Biochemist: Which surface does this 91-residue minibinder cover? Its target is the PBSX phage terminase small subunit-like N-terminal domain-containing protein from Candidatus Cloacimonas sp. SDB.

Target: MNSREYKIKRESAKKLYLKGETDIKALARIYGVADKTIRNWKKKGDWDAELDEIANLEEEIRIAVKKALIKALKEYSRAPQDTALQSLVSLLRQYSKNIEPTRDFIEYMKKFLDWLIDFYLARNDEQTAMAIQREILGASGIVEYFRMRATSG

Starting binder: MSEEEIKKFFDEALNPENFDAEEFLRRLRELIEKIEEEEGDREIYLYAMVKFFLFLLEAMKSSSKEERRKYLRNAVNVLKGLVALYDAKRR

The two are predicted to dock like this:
Amino acid sequence: MNSREYKIKRESAKKLYLKGETDIKALARIYGVADKTIRNWKKKGDWDAELDEIANLEEEIRIAVKKALIKALKEYSRAPQDTALQSLVSLLRQYSKNIEPTRDFIEYMKKFLDWLIDFYLARNDEQTAMAIQREILGASGIVEYFRMRATSG
Amino acid sequence: MSEEEIKKFFDEALNPENFDAEEFLRRLRELIEKIEEEEGDREIYLYAMVKFFLFLLEAMKSSSKEERRKYLRNAVNVLKGLVALYDAKRR
């Protein structure tokens, strides 16, 4: 095997190793080299250290995406701008976890909204009560829309 | 703050026999400050839930129809944001 073929095999084996194929015998069979050759490449190239660095970087990205998501929701609730949220949501799709409402949360919202409607009716503010019913709590409101999206199987 | 502590908070605060909107508002403001000060992983869900209730309570306390409608809209926008994030996760 000439020097160019050897270097090509080594770099190709490293790429597979860093993608998760860490079985020395499998790599040796794929590239037609002795097991010892793969072990020497791994040792001299410090492949396990590089694999650890990749895993740490992926975790740091995941944490940064969670923090950006919290910040974006805070800013959106103060001053809603649809385009800024759409861009962030596209990025966060790959990294988000635990965005699942519980049945308890939806029930808490419904209980308070029912109370709030009665609060405004008692004060003769039918316009506000009807707006809450129409836009928030009712069948066409955002709470039911959220429930359907969050609980659809 | 643990999931058990959060559930206990909402179960107690929204108990119809003991509901007190001013106390609920005060405790929610304390809770949101605590959530915003924490570093590391946060439950985006808890943050959004607290903000939703805060906006509804601010609407209740508003003396201006314009300010009240703003707070009600902000509460709607929080849930729209969660729907958008949930939809992005499912794609």

Structural biologist: It covers a broad, mostly helical surface, including the target's Leu69, Leu73, Phe105, Tyr108, Phe112 and Phe146, with charged residues nearby. All structures and binding effects here are computer predictions, not laboratory measurements. Each mutant is compared with the incumbent, the best binder so far.

Biochemist: I'm tempted to drop F19M with D87E from the panel. Would I miss a better binder?

Structural biologist: No, predicted binding declines sharply. Originally, the binder's loop residue Phe19 rests against target Phe112 and Trp115, and its Asp87, in helix 4, forms a salt bridge with target Arg149. Despite preserving hydrophobicity and charge, the mutant cannot be placed reliably, and neither mutation can be singled out.

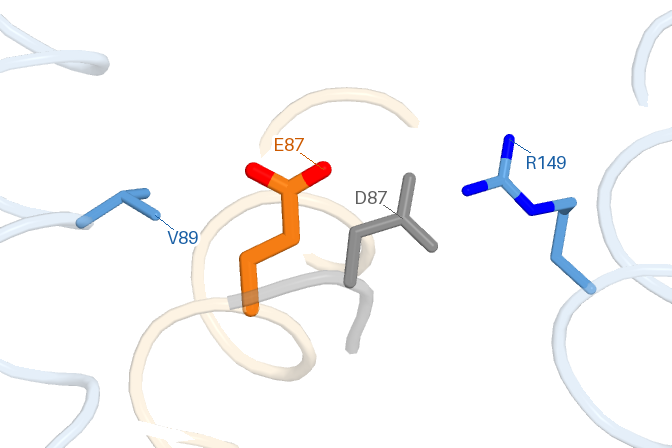
D87E overlaid on the earlier pose near target Val89 and Arg149, with the old side chain gray, the new one orange and target residues blue. In every panel, a dashed line is a polar contact in that particular model; a bond that most other predictions lack is treated as absent in the text.

Biochemist: Does the Y45F, F55K, A59V mutant outperform the incumbent?

Structural biologist: No, it is predicted to underperform badly. In binder helix 3, Tyr45 lies against target Glu100, Pro101 and Phe105 and hydrogen-bonds to the Thr102 backbone. Binder Phe55 meets target Ser77, and the binder's Ala59 backbone bonds to target Tyr120. Losing a hydroxyl, adding charge or adding bulk could each hurt, but there is no dependable pose to judge from.

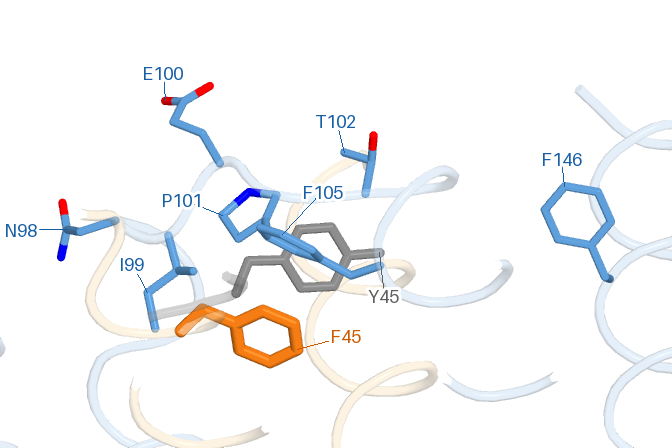
Y45F beside target Glu100, Pro101, Thr102 and Phe105.

Biochemist: Predict the direction in which V83I shifts affinity.

Structural biologist: Upward; predicted affinity rises, making this the incumbent. In binder helix 4, Val83 touches target Tyr145 and Phe146. Isoleucine keeps both and also reaches target Ile142, so its extra carbon probably fills this hydrophobic patch better.

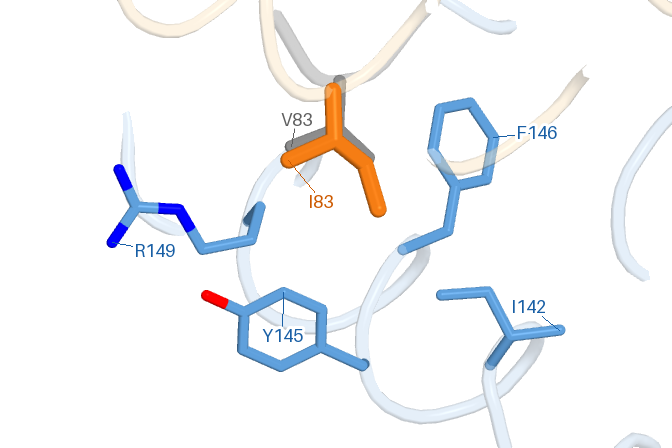
V83I among target Ile142, Tyr145, Phe146 and Arg149.

Biochemist: What are F19L, V78I and A88F together likely to do to binding?

Structural biologist: Diminish it greatly, the model predicts. Binder Leu19 keeps the same aromatic partners, and position 78 only grazes the target either way. Binder Ala88 touches target Val89 and hydrogen-bonds through its backbone to Arg93, whereas phenylalanine merely leans on that arginine. The ring may be too bulky, though its effect isn't isolated.

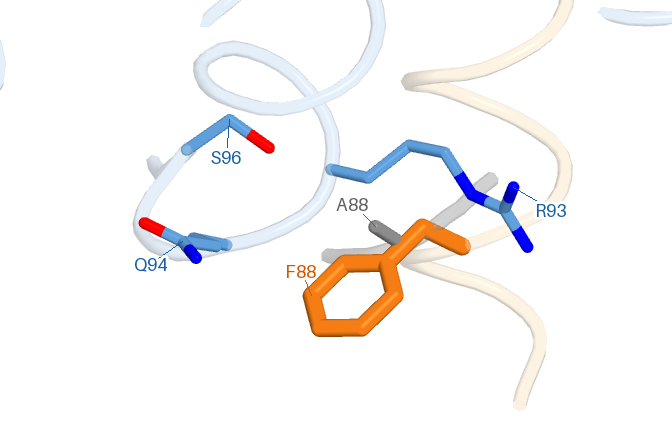
A88F near target Arg93, Gln94 and Ser96, with the old binder overlaid on the new pose.

Biochemist: Is the G81V mutant a weaker or stronger partner?

Structural biologist: Weaker, it appears from the prediction. Gly81, in binder helix 4, skims target Leu73, Tyr76 and Leu85. Valine presses against target Leu73, Tyr76 and Leu88, but binder Tyr45 loses target Phe105 and binder Asn77 loses target Ser77. Filling this space may nudge the rest out of alignment.

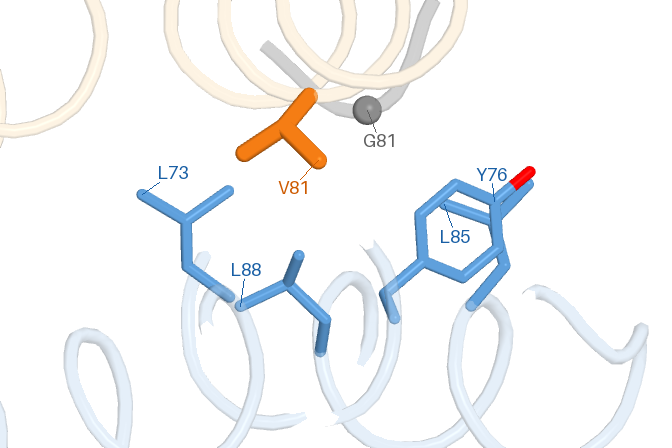
G81V facing target Leu73, Tyr76, Leu85 and Leu88.

Biochemist: If we make D41F, Y45L and F53E, do we lose affinity?

Structural biologist: Yes, computed affinity falls steeply, and no trustworthy complex emerges. The binder's loop residue Asp41 only brushes target Lys97, but its Tyr45 is well engaged, and its Phe53 sits against target Tyr108, Met109 and Phe112. Burying a carboxylate there is plausibly costly, as is losing the tyrosine.

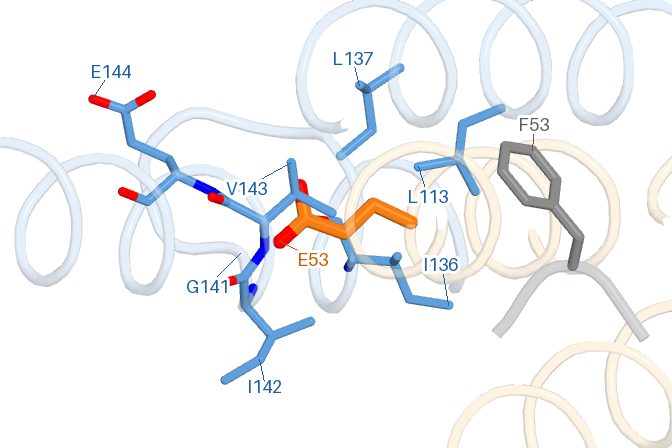
F53E overlaid on the earlier pose, with target Leu113, Ile136, Ile142 and Val143.

Biochemist: Would skipping D41Y mean missing a better binder?

Structural biologist: No, drop it; modelled binding declines. Tyrosine finds no lasting partner in place of the aspartate's faint contact. Binder Lys7 also loses its backbone hydrogen bond to target Tyr108, and binder Phe55 leaves target Ser77. The local contacts don't explain those losses.

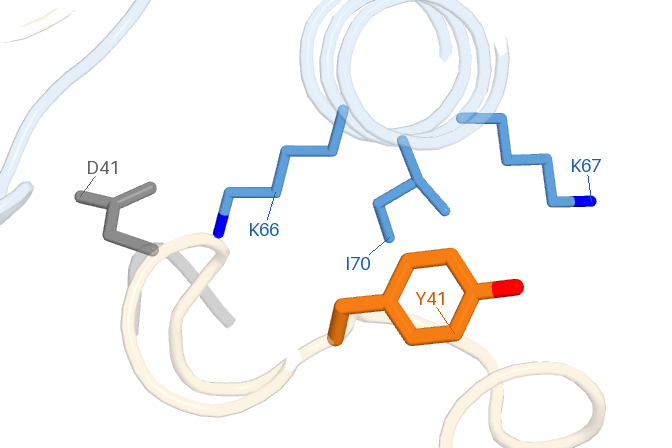
D41Y with target Lys66, Lys67 and Ile70, the old binder overlaid on the new pose.

Biochemist: Does E43Q with Y45F beat the incumbent?

Structural biologist: No, it underperforms in the model. Binder position 43 makes no stable contact before or after. Binder Phe45 keeps target Pro101 and Phe105 and gains Phe146, but gives up Glu100 and Thr102, including the hydrogen bond. That suggests the hydroxyl matters, although binder Asn77 also loses contacts.

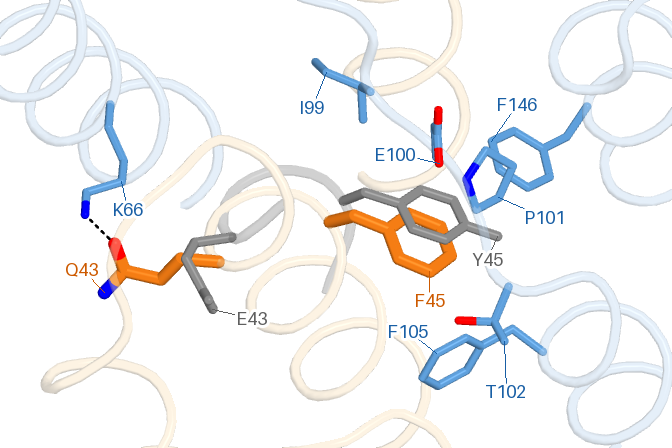
Y45F and E43Q with target Lys66, Pro101, Thr102, Phe105 and Phe146.

Biochemist: Which way does Y45F with K51F shift affinity?

Structural biologist: Downward, by prediction. Binder Phe51, in helix 3, reaches target Lys74, where the original lysine has no regular partner. But binder Phe45 again lacks the bond to target Thr102. That shared loss points to the hydroxyl, though Y45F never appears alone.

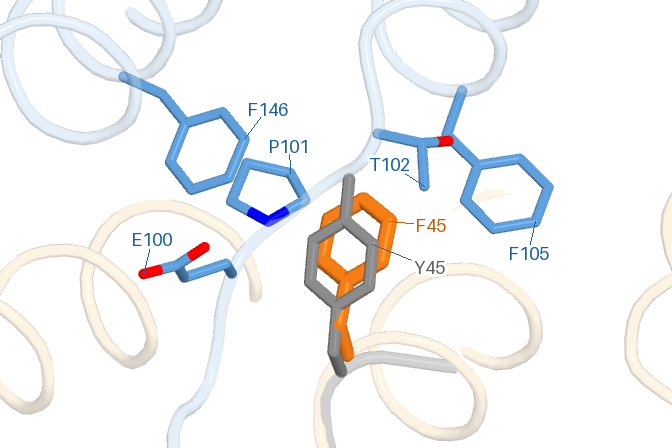
Y45F against target Glu100, Pro101, Thr102, Phe105 and Phe146.

Biochemist: What is E36H with F53M likely to do?

Structural biologist: It is expected to diminish binding severely, leaving the pose uncertain. Glu36, in binder helix 2, has only marginal contact with target Lys74. Flexible methionine may replace binder Phe53 poorly among target Tyr108, Met109 and Phe112, but I can't exclude the histidine as the cause.

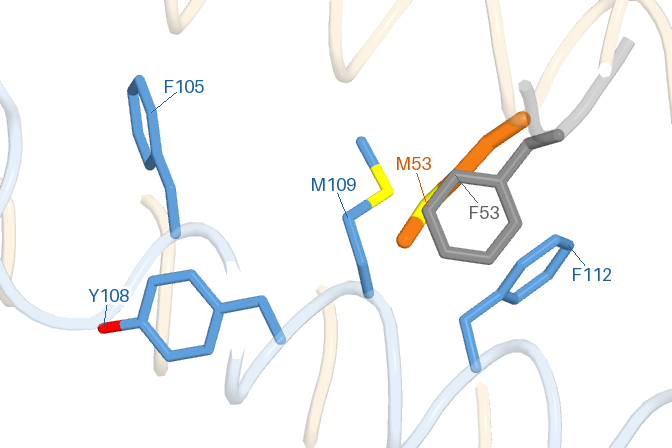
F53M among target Phe105, Tyr108, Met109 and Phe112.

Biochemist: Is the E43Q, L46Y, F55N mutant a weaker or stronger partner?

Structural biologist: Stronger, as modelled, so these helix 3 mutations join V83I in the incumbent. Two previously unengaged binder positions find partners: Gln43 meets target Lys66, and Tyr46 meets target Phe105. Binder Asn55 only skims target Ser77, while binder Lys7 gains a salt bridge to target Asp104. The new aromatic pairing is an appealing explanation, but the credit belongs to the set.

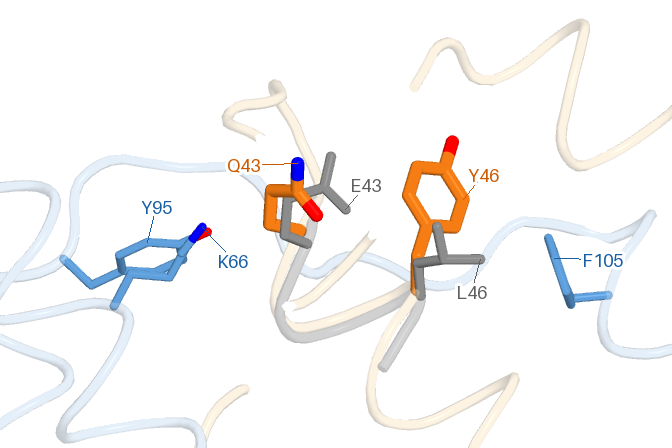
E43Q and L46Y with target Lys66, Tyr95 and Phe105.

Biochemist: If we make A84K, do we lose affinity?

Structural biologist: Yes, predicted affinity plunges. Ala84, in binder helix 4, sits against target Leu85. A long, charged side chain may be hard to accommodate in this arrangement, but without a credible mutant pose that remains a guess.

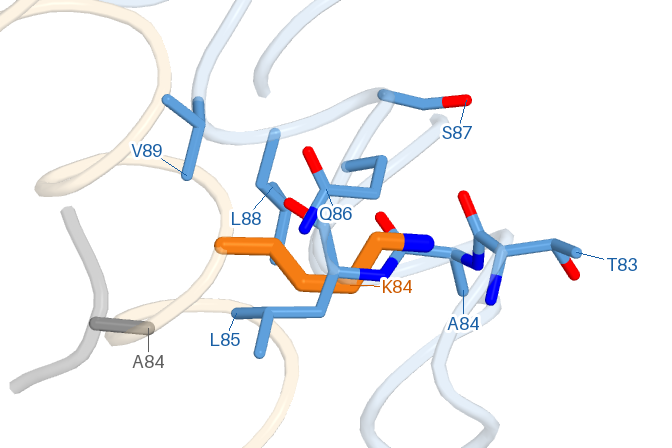
A84K overlaid on the earlier pose near target Leu85, Leu88 and Val89.

Biochemist: Suppose I leave A88R off the panel. Am I missing a better binder?

Structural biologist: No, computed binding is far poorer, with no convincing placement. Binder Ala88 nestles against target Val89. Both arginine here and phenylalanine in the earlier combination fare badly, suggesting that this position suits something small.

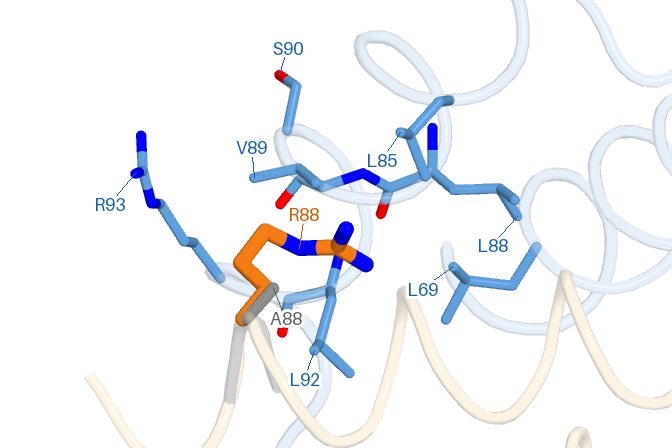
A88R overlaid on the earlier pose near target Val89, Leu92 and Arg93.

Biochemist: Does Y45R with F53V outperform the incumbent?

Structural biologist: No, it falls far short in the prediction, and its position on the target is unresolved. The binder loses the tyrosine facing target Pro101 and Phe105 and the phenylalanine facing target Tyr108 and Phe112. Presumably a charged chain and a short branched one cannot reproduce that aromatic packing, though their shares are unknown.

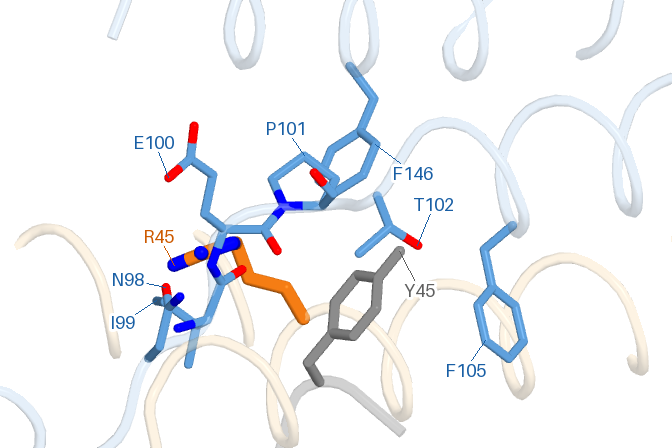
Y45R overlaid on the earlier pose near target Ile99, Pro101, Thr102 and Phe105.

Biochemist: In which direction does K51F alone move affinity?

Structural biologist: Steeply downward, the model says. Binder Lys51 holds no steady contact, and the mutant yields no reliable complex, so contacts don't explain this. It also warns against blaming Y45F alone when the two come together.

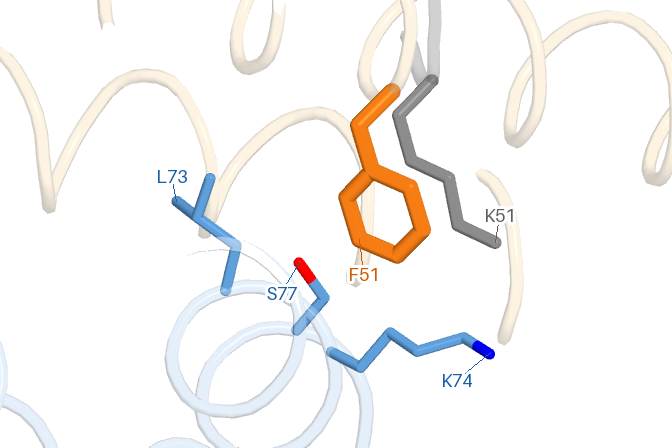
K51F near target Leu73, Lys74 and Ser77.

Biochemist: What's D87I likely to do to binding?

Structural biologist: Diminish it, according to the prediction. Binder Asp87 lies against target Arg149 and pairs with its charge, whereas isoleucine just grazes target Tyr145. The missing salt bridge is the likely cost, and binder Leu72 also loses target Ile132.

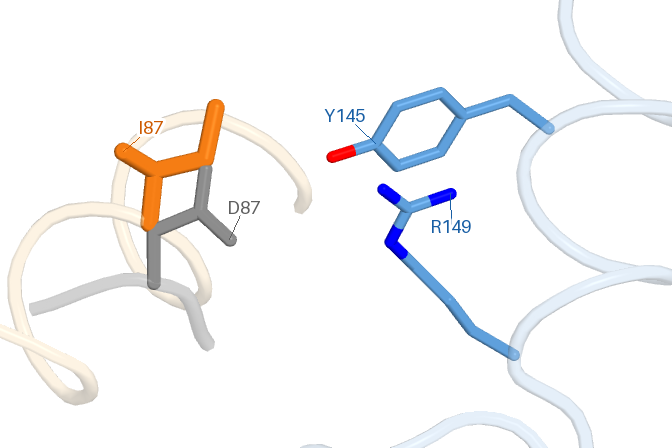
D87I beside target Tyr145 and Arg149.

Biochemist: Is the A84K, K89L mutant a weaker or stronger partner?

Structural biologist: Stronger in the model, and it becomes the incumbent. Binder Lys84 trades alanine's contact with target Leu85 for Tyr76 and a salt bridge to Asp82. Binder Lys89 touches target Leu92 and Ile99 and bonds to the Tyr95 and Lys97 backbones; leucine instead settles against target Val89, Arg93 and Ile99. Since A84K alone fares so poorly, the leucine may reseat the helix end and make room for the lysine. What K89L does alone is unknown.

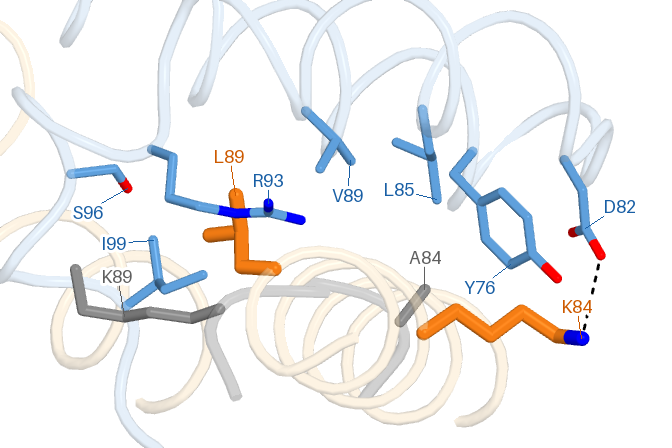
K89L and A84K with target Tyr76, Asp82, Val89, Arg93 and Ile99.

Biochemist: Which design comes out best overall?

Structural biologist: That one, carrying E43Q, L46Y, F55N, V83I, A84K and K89L. Its predicted binding is far better than the starting design's, and its interface is modelled with confidence.

Final binder: MSEEEIKKFFDEALNPENFDAEEFLRRLRELIEKIEEEEGDRQIYYYAMVKFFLNLLEAMKSSSKEERRKYLRNAVNVLKGLIKLYDALRR

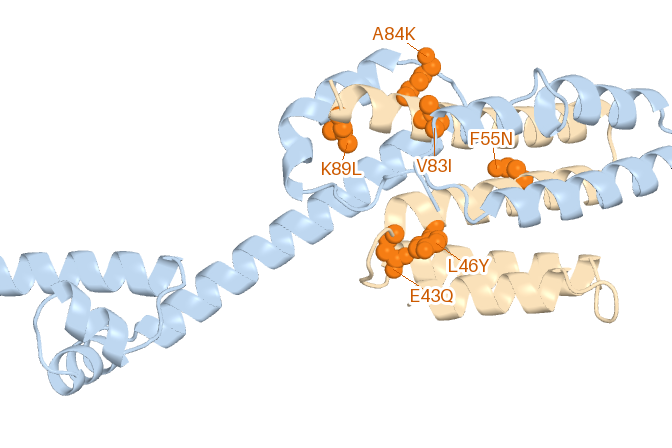
The final complex, with the target pale blue, the binder pale orange and side chains that differ from the start as orange spheres.

Biochemist: So what does this target want from a binder?

Structural biologist: The predictions favor a hydrophobic center, with binder Phe10, Phe19, Met49, Phe53 and Leu56 covering the target helix from Phe105 to Leu116. They favor tyrosine at binder position 45, for its ring and its hydrogen bond to target Thr102, and isoleucine at 83 against target Tyr145 and Phe146. Binder Tyr46 on target Phe105 is supported in company with the binder's Gln43 and Asn55.

Around that center they favor complementary charges: binder Asp87 with target Arg149, binder Lys7 with target Asp104, and binder Lys84 with target Asp82, provided binder Leu89 comes too. They argue against extra bulk at binder positions 81 and 88, aromatics at 41 and 51, and combinations that replace Tyr45 or Phe53. An added contact is worth judging alongside whatever the rest of the interface loses.